The starting design is an 82-residue minibinder modelled against a DinB-like domain-containing protein from Capsulimonas. Its second and third helices form most of the interface.

Target sequence: MPTTIQNFLAEFTPKAAENLIAALLRLPEDKRLWAPSPTARPALSLVAECALNNSYTVDMIETRQWTAGTMEEYFQEQTDLMNGDWATLEALLRKNTERFTACVRDLPDDVLGDEITMPFGKFTMTHTISYPYWNMSYHEGQINYIASILDRLNEA

Starting design: GDFSLSEEEIKKARSLLRFFKSFVRRFAPRSGDDDGESMTRFFEEVIDLLERSFEKGGSPEEIRRLAAFAFDFFFQFMAFFQ

This is the structural model for those sequences.
């Protein structure tokens, strides 16, 4: 059978979530809220964003519209999650990733060209469903870079 | 309650805001499509959020976290949604 975007994302998005979790857990526990510079985010902020975005993406698939609140509410939700306990955040990320995987696996081909209107533009369903995988992979890279910075500081 | 920033903390916060405004103006308006205009408006709203937080006397750490969030959000969104 040919590989579809739905099948690809259903297979690889959960792997991206596991890689993100693994990258966080490789950091010392007391460095998971550490930011390497004034313009950088700590690893737990990045994981919190991914947990929220995976749920919001399902909501957008189902409603065809932006369902996250204001930027202030979104920033506050992320802040609350990053400062909460890890077991809760990990469970939320896994739950939202599973919910997304089930949703995208069953997504029909004939809606892939549908548009979703967001505050920052209109985007196809195909583009929108790619975001969880991309977002988690992007932030995994940032967390791995944080780990490299910590290794360098420990050597000095 | 109310919290006033020190003169040095105000200088740092303004510097971060200027860097973010510079990046938004350099990248968003030059996308050259309808989505580029929507992206510019969206990030001007993010800038407004930062300015309101600064004017409310938010703690230096809160303003730093907002700026870092806005900076990272801008680059990842431009990379993915451009």
């Amino acid at each position: 059978m040919p590989t579809t975007i739905q099948n690809f994302l259903a297979e690889f998005t959960p792997k991206a979530a596991e890689n993100l979790i693994a990258a966080l857990l490789r950091l010392p526990e007391d460095k998971r809220l550490w930011a390497p510079s004034p313009t950088a985010r700590p690893a737990l902020s990045l994981v919190a964003e991914c947990a929220l975005n995976n749920s919001y993406t399902v909501d957008m698939i189902e409603t065809r519209q932006w369902t996250a609140g204001t930027m202030e509410e979104y920033f506050q939700e992320q802040t609350d999650l990053m400062n909460g306990d890890w077991a809760t955040l990990e469970a939320l990320l896994r739950k939202n990733t599973e919910r997304f995987t089930a949703c995208v696996r069953d997504l029909p081909d004939d809606v892939l060209g549908d548009e979703i209107t967001m505050p920052f533009g209109k985007f196809t369903m195909t583009h929108t469903i790619s975001y969880p995988y991309w977002n988690m992979s992007y932030h995994e890279g940032q967390i791995n870079y944080i780990a490299s910075i910590l290794d360098r500081l420990n050597e000095a | 309650g109310d919290f006033s920033l020190s003169e040095e903390e105000i200088k740092k916060a303004r510097s971060l805001l200027r860097f973010f405004k510079s990046f938004v103006r350099r990248f968003a308006p030059r996308s050259g499509d309808d989505d580029g205009e929507s992206m510019t408006r969206f990030f001007e709203e993010v800038i407004d959020l930062l300015e309101r937080s600064f004017e409310k006397g938010g703690s230096p750490e809160e303003i730093r976290r907002l700026a870092a969030f806005a900076f990272d959000f801008f680059f990842q969104f431009m990379a993915f949604f451009q």

On helix 2, binder F42, V46 and L49 gather around target M71. Along helix 3, binder F69 lies against target M71, Y74, F75 and Q78, binder D72 forms a salt bridge with target R41, and binder Q76 hydrogen-bonds to target E49, Y131, N135 and H139. At the helix's end, binder F80 rests against target W134 and its neighbours, and binder F81 meets target M118, F120, F123 and Y131.

All structures and binding effects here are computed, not measured. Each variant applies changes to the template, the best binder so far, and is compared with it.

The R65->D/A68->V/F69->G/F81->H variant is predicted to bind far more weakly than the template. It has no reliable modelled placement, so only the old contacts offer clues. Glycine removes the ring that lay against target M71, Y74 and F75, and tends to destabilize a helix. Histidine brings polarity to the largely nonpolar site around target F120 and F123.

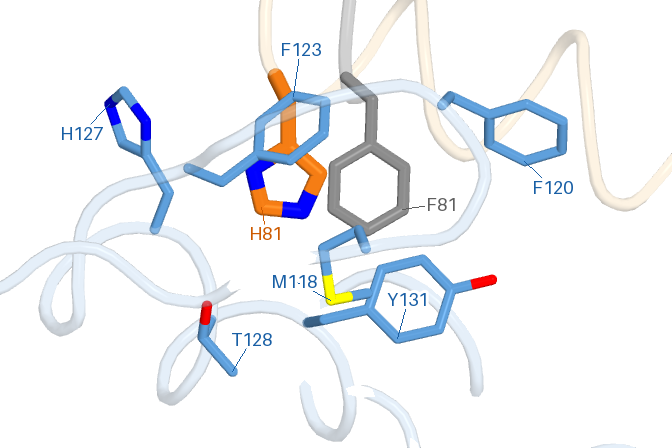
F81->H beside target M118, F120, F123 and Y131, with the old side chain gray, the new one orange and target residues blue. The close-ups each come from a single predicted structure, whose polar contacts are dashed; the description keeps to bonds found in a majority of the models.

Computationally, the binder carrying R65->D/F80->S/F81->M compares very unfavorably with the template. Its position is also uncertain. Serine is too small to cover target H127, S130, Y131 and W134 as binder F80 does, and methionine replaces the adjacent ring with a flexible chain. Losing both aromatics is a plausible cause, though the arginine that bonded to target T79 goes too.

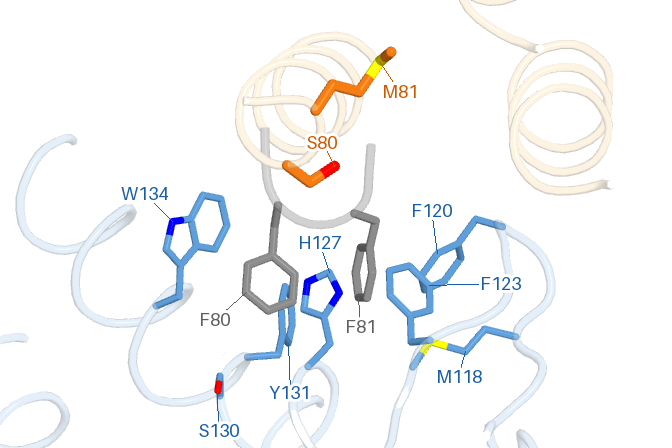
F80->S/F81->M with target F120, F123, H127, Y131 and W134.

If L49->F/A67->V is applied, predicted binding goes up. Binder F49 keeps the leucine's contacts with target M71 and E72 and also reaches target F75, while binder V67, unlike the alanine, grazes target P38 and T39. The added nonpolar coverage may outweigh binder F69 losing contact with target Q78. This variant becomes the template.

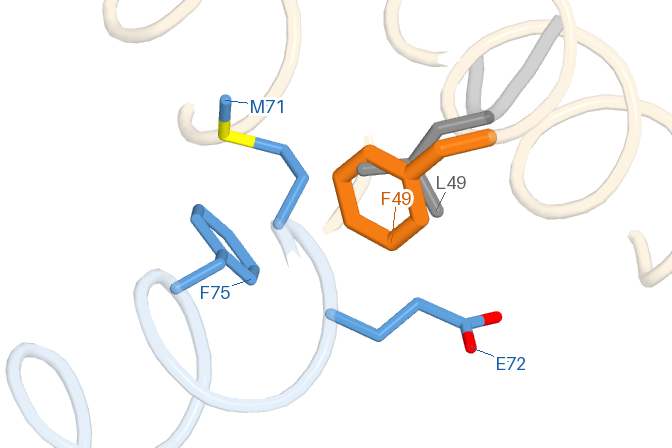
L49->F with target M71, E72 and F75.

I'd call F69->I/D72->H/F73->I/F81->Q a heavy loser for predicted binding. The model cannot place it with any certainty. The changes remove the rings facing target M71, F75 and F120, along with the carboxylate paired with target R41. With so much altered, no single loss can be blamed.

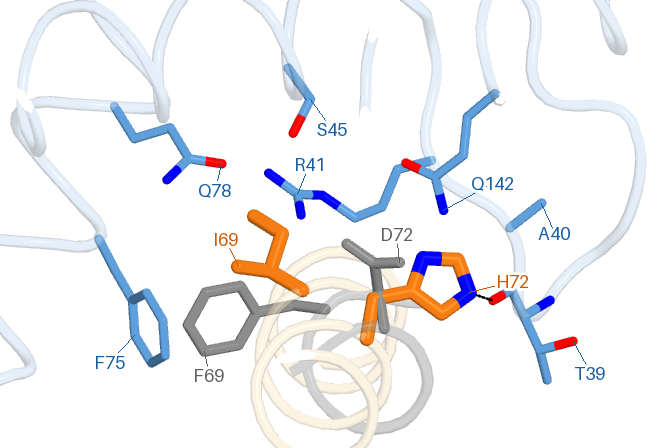
D72->H/F69->I with target R41, F75, Q78 and Q142.

L16->Y/M39->I/V46->I/F69->N: a better binder, by prediction. Binder N69 gives up the ring's contacts with target M71 and Y74, but stays against target F75 and gains a hydrogen bond to target R41, suggesting that this spot has use for a polar group. Binder I39 and I46 firm up marginal contacts with target F120 and M71, respectively, and binder Y16 meets target P38 where the leucine met T39.

Elsewhere, binder R64 now bonds to the backbone of target P38 and A40, and binder F73 reaches target Y74, while binder F49 leaves target M71 and binder R65 leaves target F75. The changes share the credit, and all enter the template.

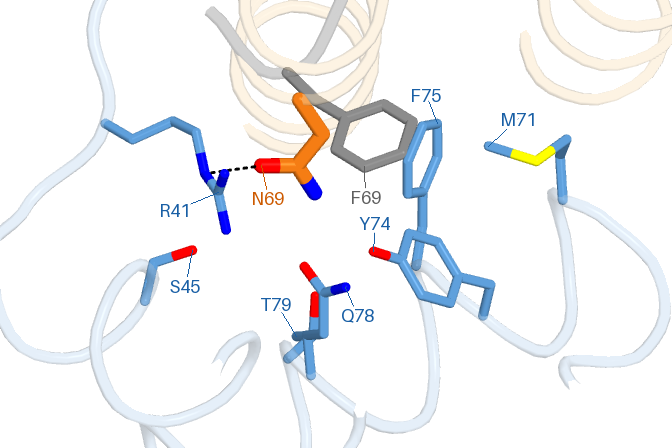
F69->N with target R41, M71, Y74 and F75.

With L66->A/A68->Q/D72->E, the binder's computed hold on the target is much looser. No dependable binding geometry emerges. Alanine shortens the side chain that touched target F75, and glutamine may crowd target T39 and A40, where binder A68 fitted. Glutamate keeps the charge at binder position 72, but its extra length could misalign the links to target R41 and Q142.

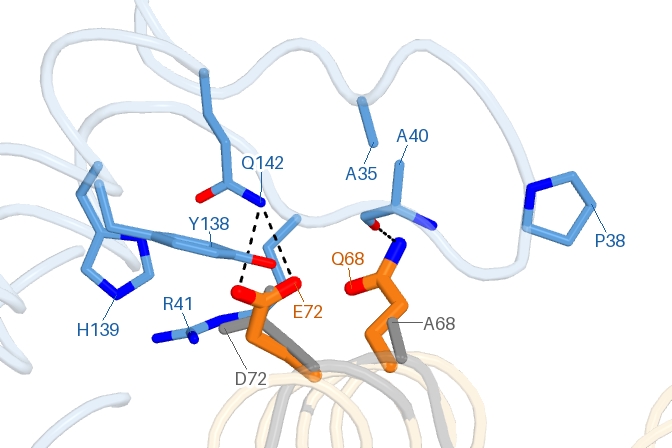
A68->Q/D72->E with target A40, R41 and Q142.

The D35->K/R65->Q/N69->Q variant is expected to bind more strongly than the template. Binder Q69 trades the asparagine's hydrogen bond to target R41 for bonds to target Q78 and the backbone of target F75, while lying against both R41 and F75. Binder Q65 turns the arginine's simple contact with target T79 into a hydrogen bond and also touches target M82.

Binder K35 makes no lasting contact, and the aspartate only brushed target G121, so the glutamines are the likelier source of the gain. All three changes carry forward into the template.

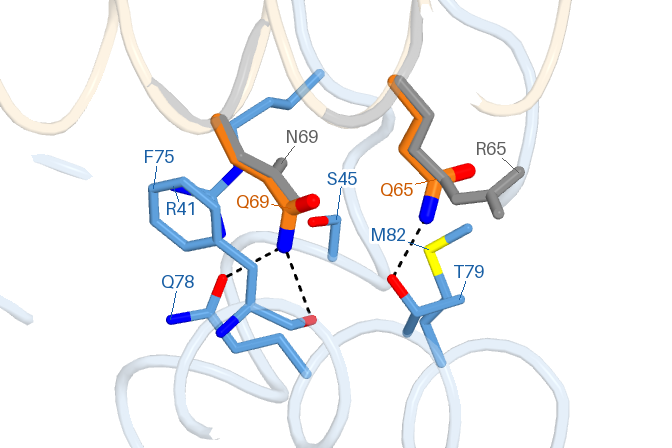
N69->Q/R65->Q with target R41, F75, Q78, T79 and M82.

In the calculations, the binder carrying R30->E/S38->N/Q69->T/F81->Y falls far behind the template. Binder T69 still touches target F75 but loses the glutamine's hydrogen bonds and its contact with target R41, probably for lack of reach. Binder Y81 stays with target M118, F120 and F123 but leaves Y131. New contacts from binder N38 to target F120 and binder I46 to target F75 apparently cannot compensate. Binder position 30 stays clear of the target.

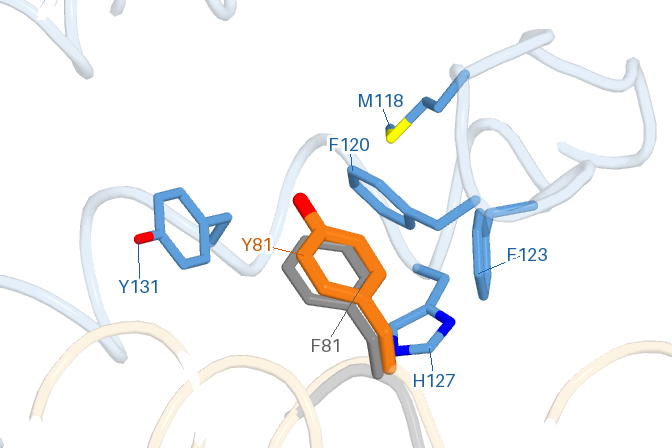
F81->Y with target M118, F120, F123 and Y131.

Applying F42->R/D72->E/A79->L/F81->Y sends predicted binding sharply down. The complex is too uncertain for new contacts to be read. Arginine puts a charge where binder F42 covered the nonpolar target M71, P119 and F120, and leucine adds bulk beside target W134. Either could hurt, as could the longer acid facing target R41 or the tyrosine's hydroxyl.

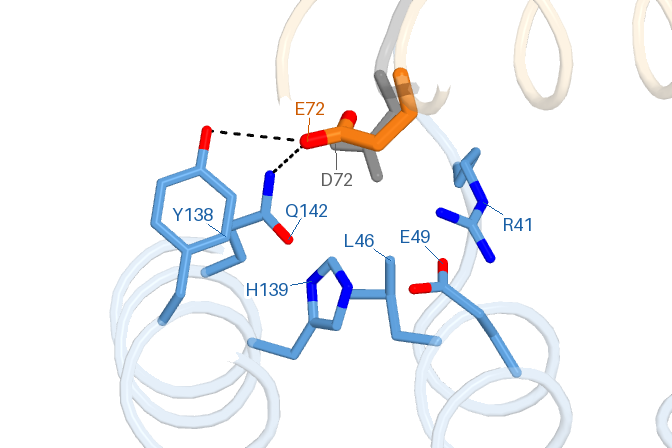
D72->E with target R41, E49 and Q142.

I'd rate K35->N/Q65->F/F81->Y a loser for modelled binding. Binder N35 gains contact with target G121 and a bond to the backbone of target K122. Binder F65 spreads over target P42, T79 and M82, but cannot hydrogen-bond to T79, and binder Y81 again leaves target Y131. Nearby, binder R64 loses its bond to target A40, and binder Q69 its links to target R41 and Q78. The added surface seems a poor exchange for that polar network.

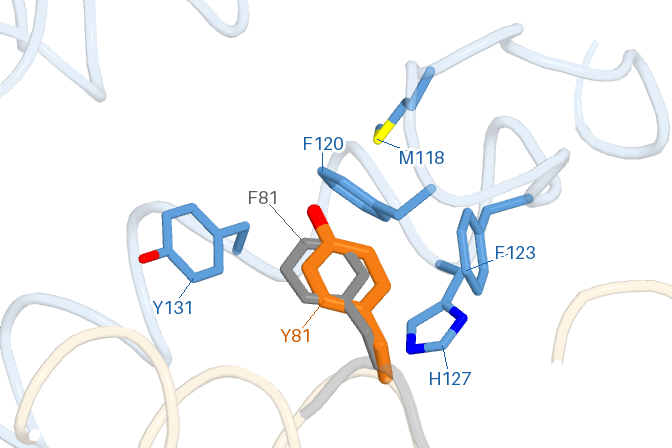
F81->Y with target F120, F123, H127 and Y131.

R30->E/Q69->N/F73->M/F81->Y: a worse binder, as computed. Binder N69 bonds to target R41 and S45 in place of Q78 and the F75 backbone. Binder M73 leaves target M71 and only skims Y74, both of which the phenylalanine covered, and binder Y81 lacks the contact with target Y131. Binder E30 touches nothing steadily. The result fits a preference for glutamine over asparagine at binder position 69, without isolating it.

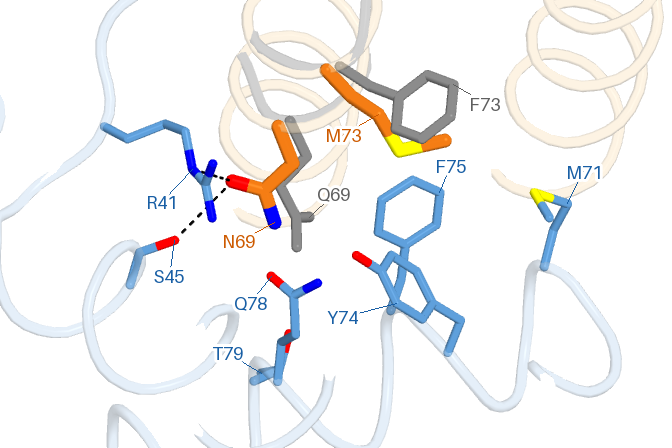
Q69->N/F73->M with target R41, S45, M71, Y74, F75 and Q78.

Under R52->K/F73->M/F75->D/F81->Y, the predicted hold on the target loosens. This time binder M73 keeps target M71 and Y74 and adds target F75, so lost coverage there is an unlikely explanation. Binder K52 drops a faint contact with target E72, and binder D75 grazes target Y138 just as the phenylalanine did. The clearer losses are binder Q69's bond to the target F75 backbone and the contact between binder position 81 and target Y131.

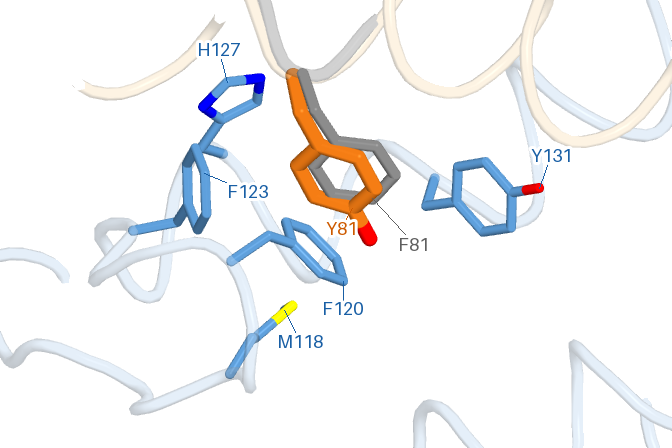
F81->Y with target M118, F120, F123 and Y131.

The L66->A/F77->L variant is predicted to bind more weakly than the template. Binder L77 still touches target F120, though without an aromatic face. Binder A66 scarcely reaches target F75, where the leucine made firm contact. Binder F49 also slips off target F75, and binder F71 off target T39. Thinner coverage of the target F75 ring is a reasonable explanation.

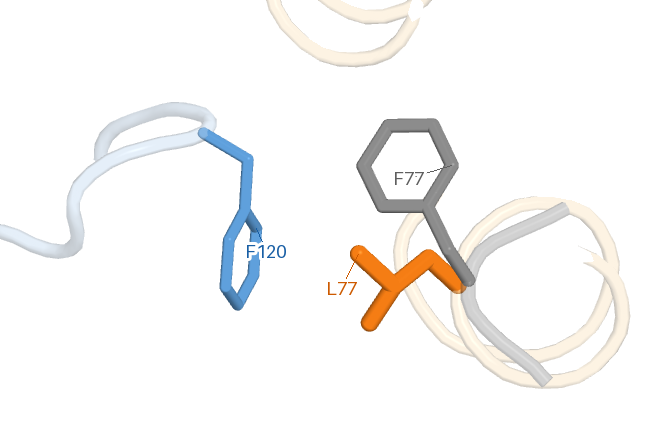
F77->L with target F120.

By computation, the binder carrying F42->L/R52->Y/F77->Y/F81->R compares very poorly with the template. Binder R81 only brushes target F123 and H127, abandoning the nonpolar site the phenylalanine filled. Binder L42 loses target P119, binder Y52 makes no stable contact, and binder Q76 no longer bonds to target Y131 or N135. Binder Y77 adds a bond to the target F120 backbone and contact with F123, but this seems small beside the losses.

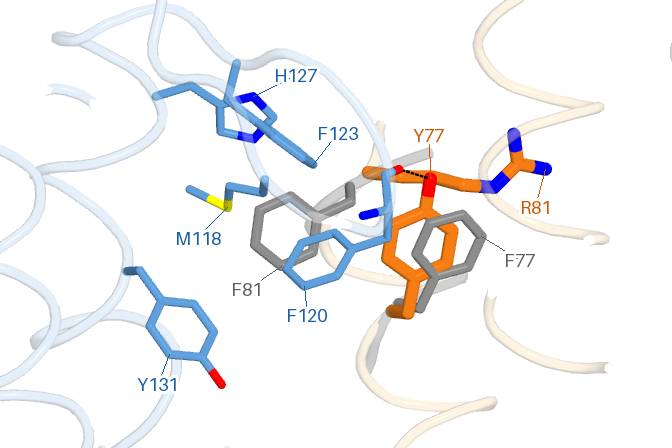
F81->R/F77->Y with target M118, F120, F123, H127 and Y131.

If F49->G/L66->D/A79->Y/F81->I is applied, expected binding drops steeply. Binder G49 has no side chain to meet target E72 and F75, and binder D66 offers that same target ring a charged group that hardly reaches it. Binder I81 keeps only target F123 of the phenylalanine's partners, suggesting that hydrophobicity alone is not enough here. Binder Y79 extends from target W134 to Y138, without rescuing the variant.

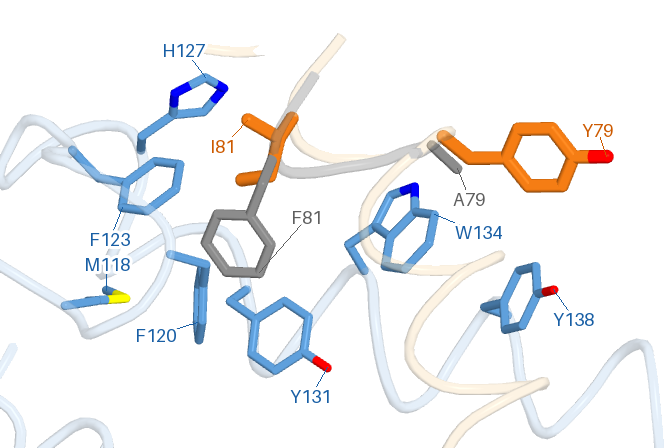
F81->I/A79->Y with target F120, F123, Y131, W134 and Y138.

I'd call Y16->D/D72->N a major loser for computed binding. Binder N72 still touches target R41, still bonds to target Q142 and adds a bond to the target T39 backbone, but it cannot form the salt bridge. That charge pair probably matters more than relieving the aspartate's proximity to the like-charged target E49. The other change may contribute as well: binder D16 only skims target P38, where tyrosine sat firmly. Binder R64 also loses its bonds to the target backbone, and binder A68 leaves target A40.

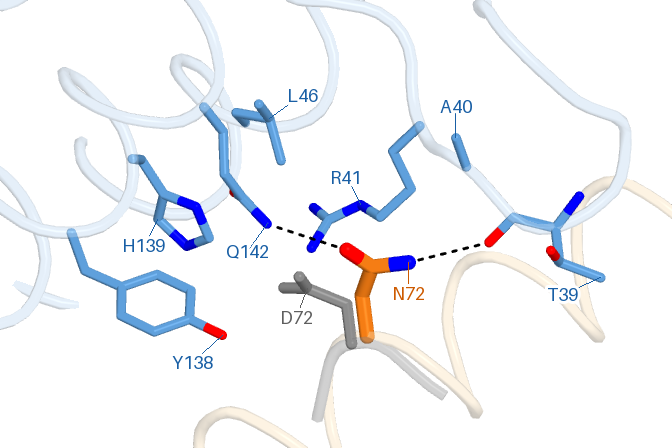
D72->N with target T39, R41 and Q142.

R64->Y/Q69->L/F80->I: a much worse binder, according to the prediction. Its placement is unresolved. The changes remove the arginine that bonded to the backbone of target P38 and A40, the amide that bonded to target F75 and Q78, and the ring that covered target W134. Any of these could account for the fall.

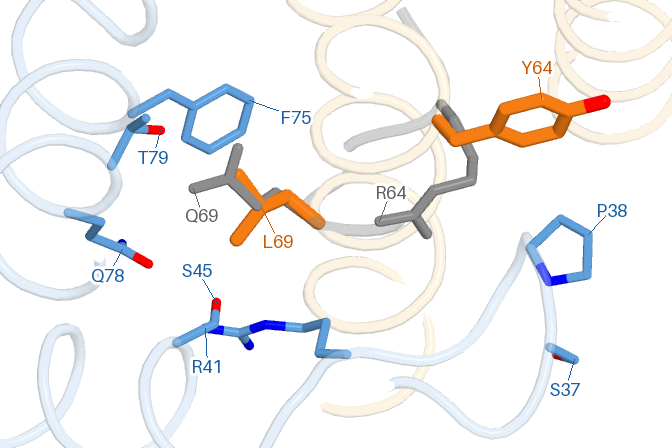
Q69->L/R64->Y with target P38, R41, F75 and Q78.

With R64->L/A68->D, the modelled hold on the target becomes far looser. Binder L64 loses all steady contact, including the arginine's bonds to target P38 and A40. Binder D68 stays against target T39 and bonds to the A40 backbone, but places a charge in a spot that alanine filled without one. Binder Q69 also loses its bond to target F75, and binder F71 leaves target T39. The new bond appears to be a poor substitute for the old hold on this loop.

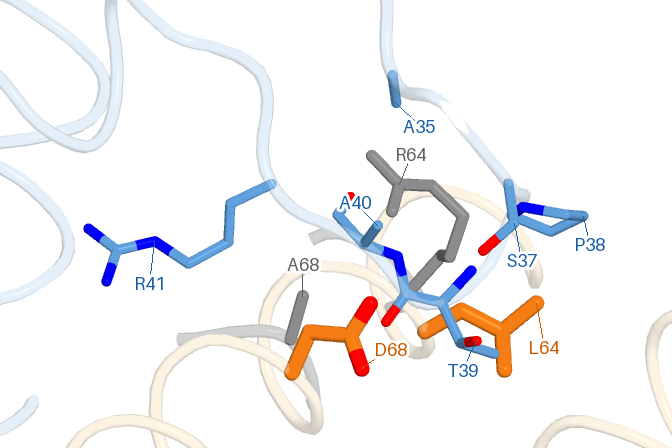
A68->D/R64->L with target P38, T39, A40 and R41.

The best design overall is the template completed by D35->K/R65->Q/N69->Q. Relative to the start it carries L16->Y/D35->K/M39->I/V46->I/L49->F/R65->Q/A67->V/F69->Q. It is predicted to bind far better, and its interface is modelled with confidence.

Final design: GDFSLSEEEIKKARSYLRFFKSFVRRFAPRSGDDKGESITRFFEEIIDFLERSFEKGGSPEEIRQLVAQAFDFFFQFMAFFQ

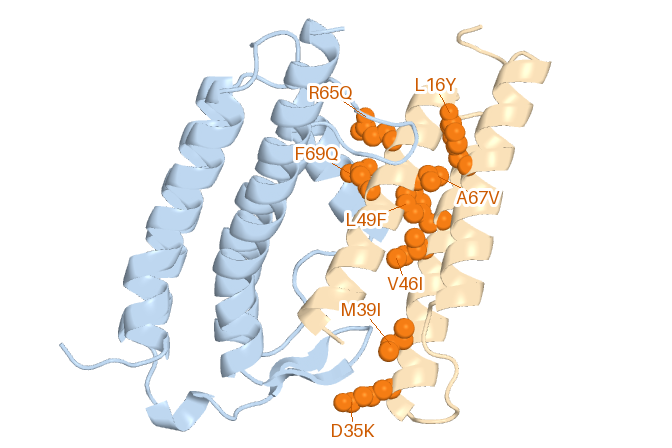
The final complex, with the target pale blue, the binder pale orange and the side chains that differ from the start as orange spheres.

Because changes always came in groups, the preferences at individual positions are inferences. The predictions favor nonpolar coverage at both ends of the site. Binder F42, I46, F49, L66 and F73 cover the patch around target M71 and F75, while binder F77, F80 and F81 serve target F120, F123, Y131 and W134. Every variant replacing binder F80 or F81 is predicted to fare worse, even with tyrosine at 81.

Among these contacts, the predictions favor polar groups of the right length: arginine at binder position 64 for the backbone of target P38 and A40, glutamine at 65 for target T79, glutamine at 69 for target F75 and Q78, and aspartate at 72 for target R41 and Q142. Binder Q76 supplies a central set of hydrogen bonds, though no replacement is tested. Alanine seems best kept at binder positions 68 and 79, close against the target.

The predictions argue against shrinking the side chains around target F75, putting charges on the nonpolar patches, lengthening or neutralizing binder D72, and trading established hydrogen bonds for extra bulk.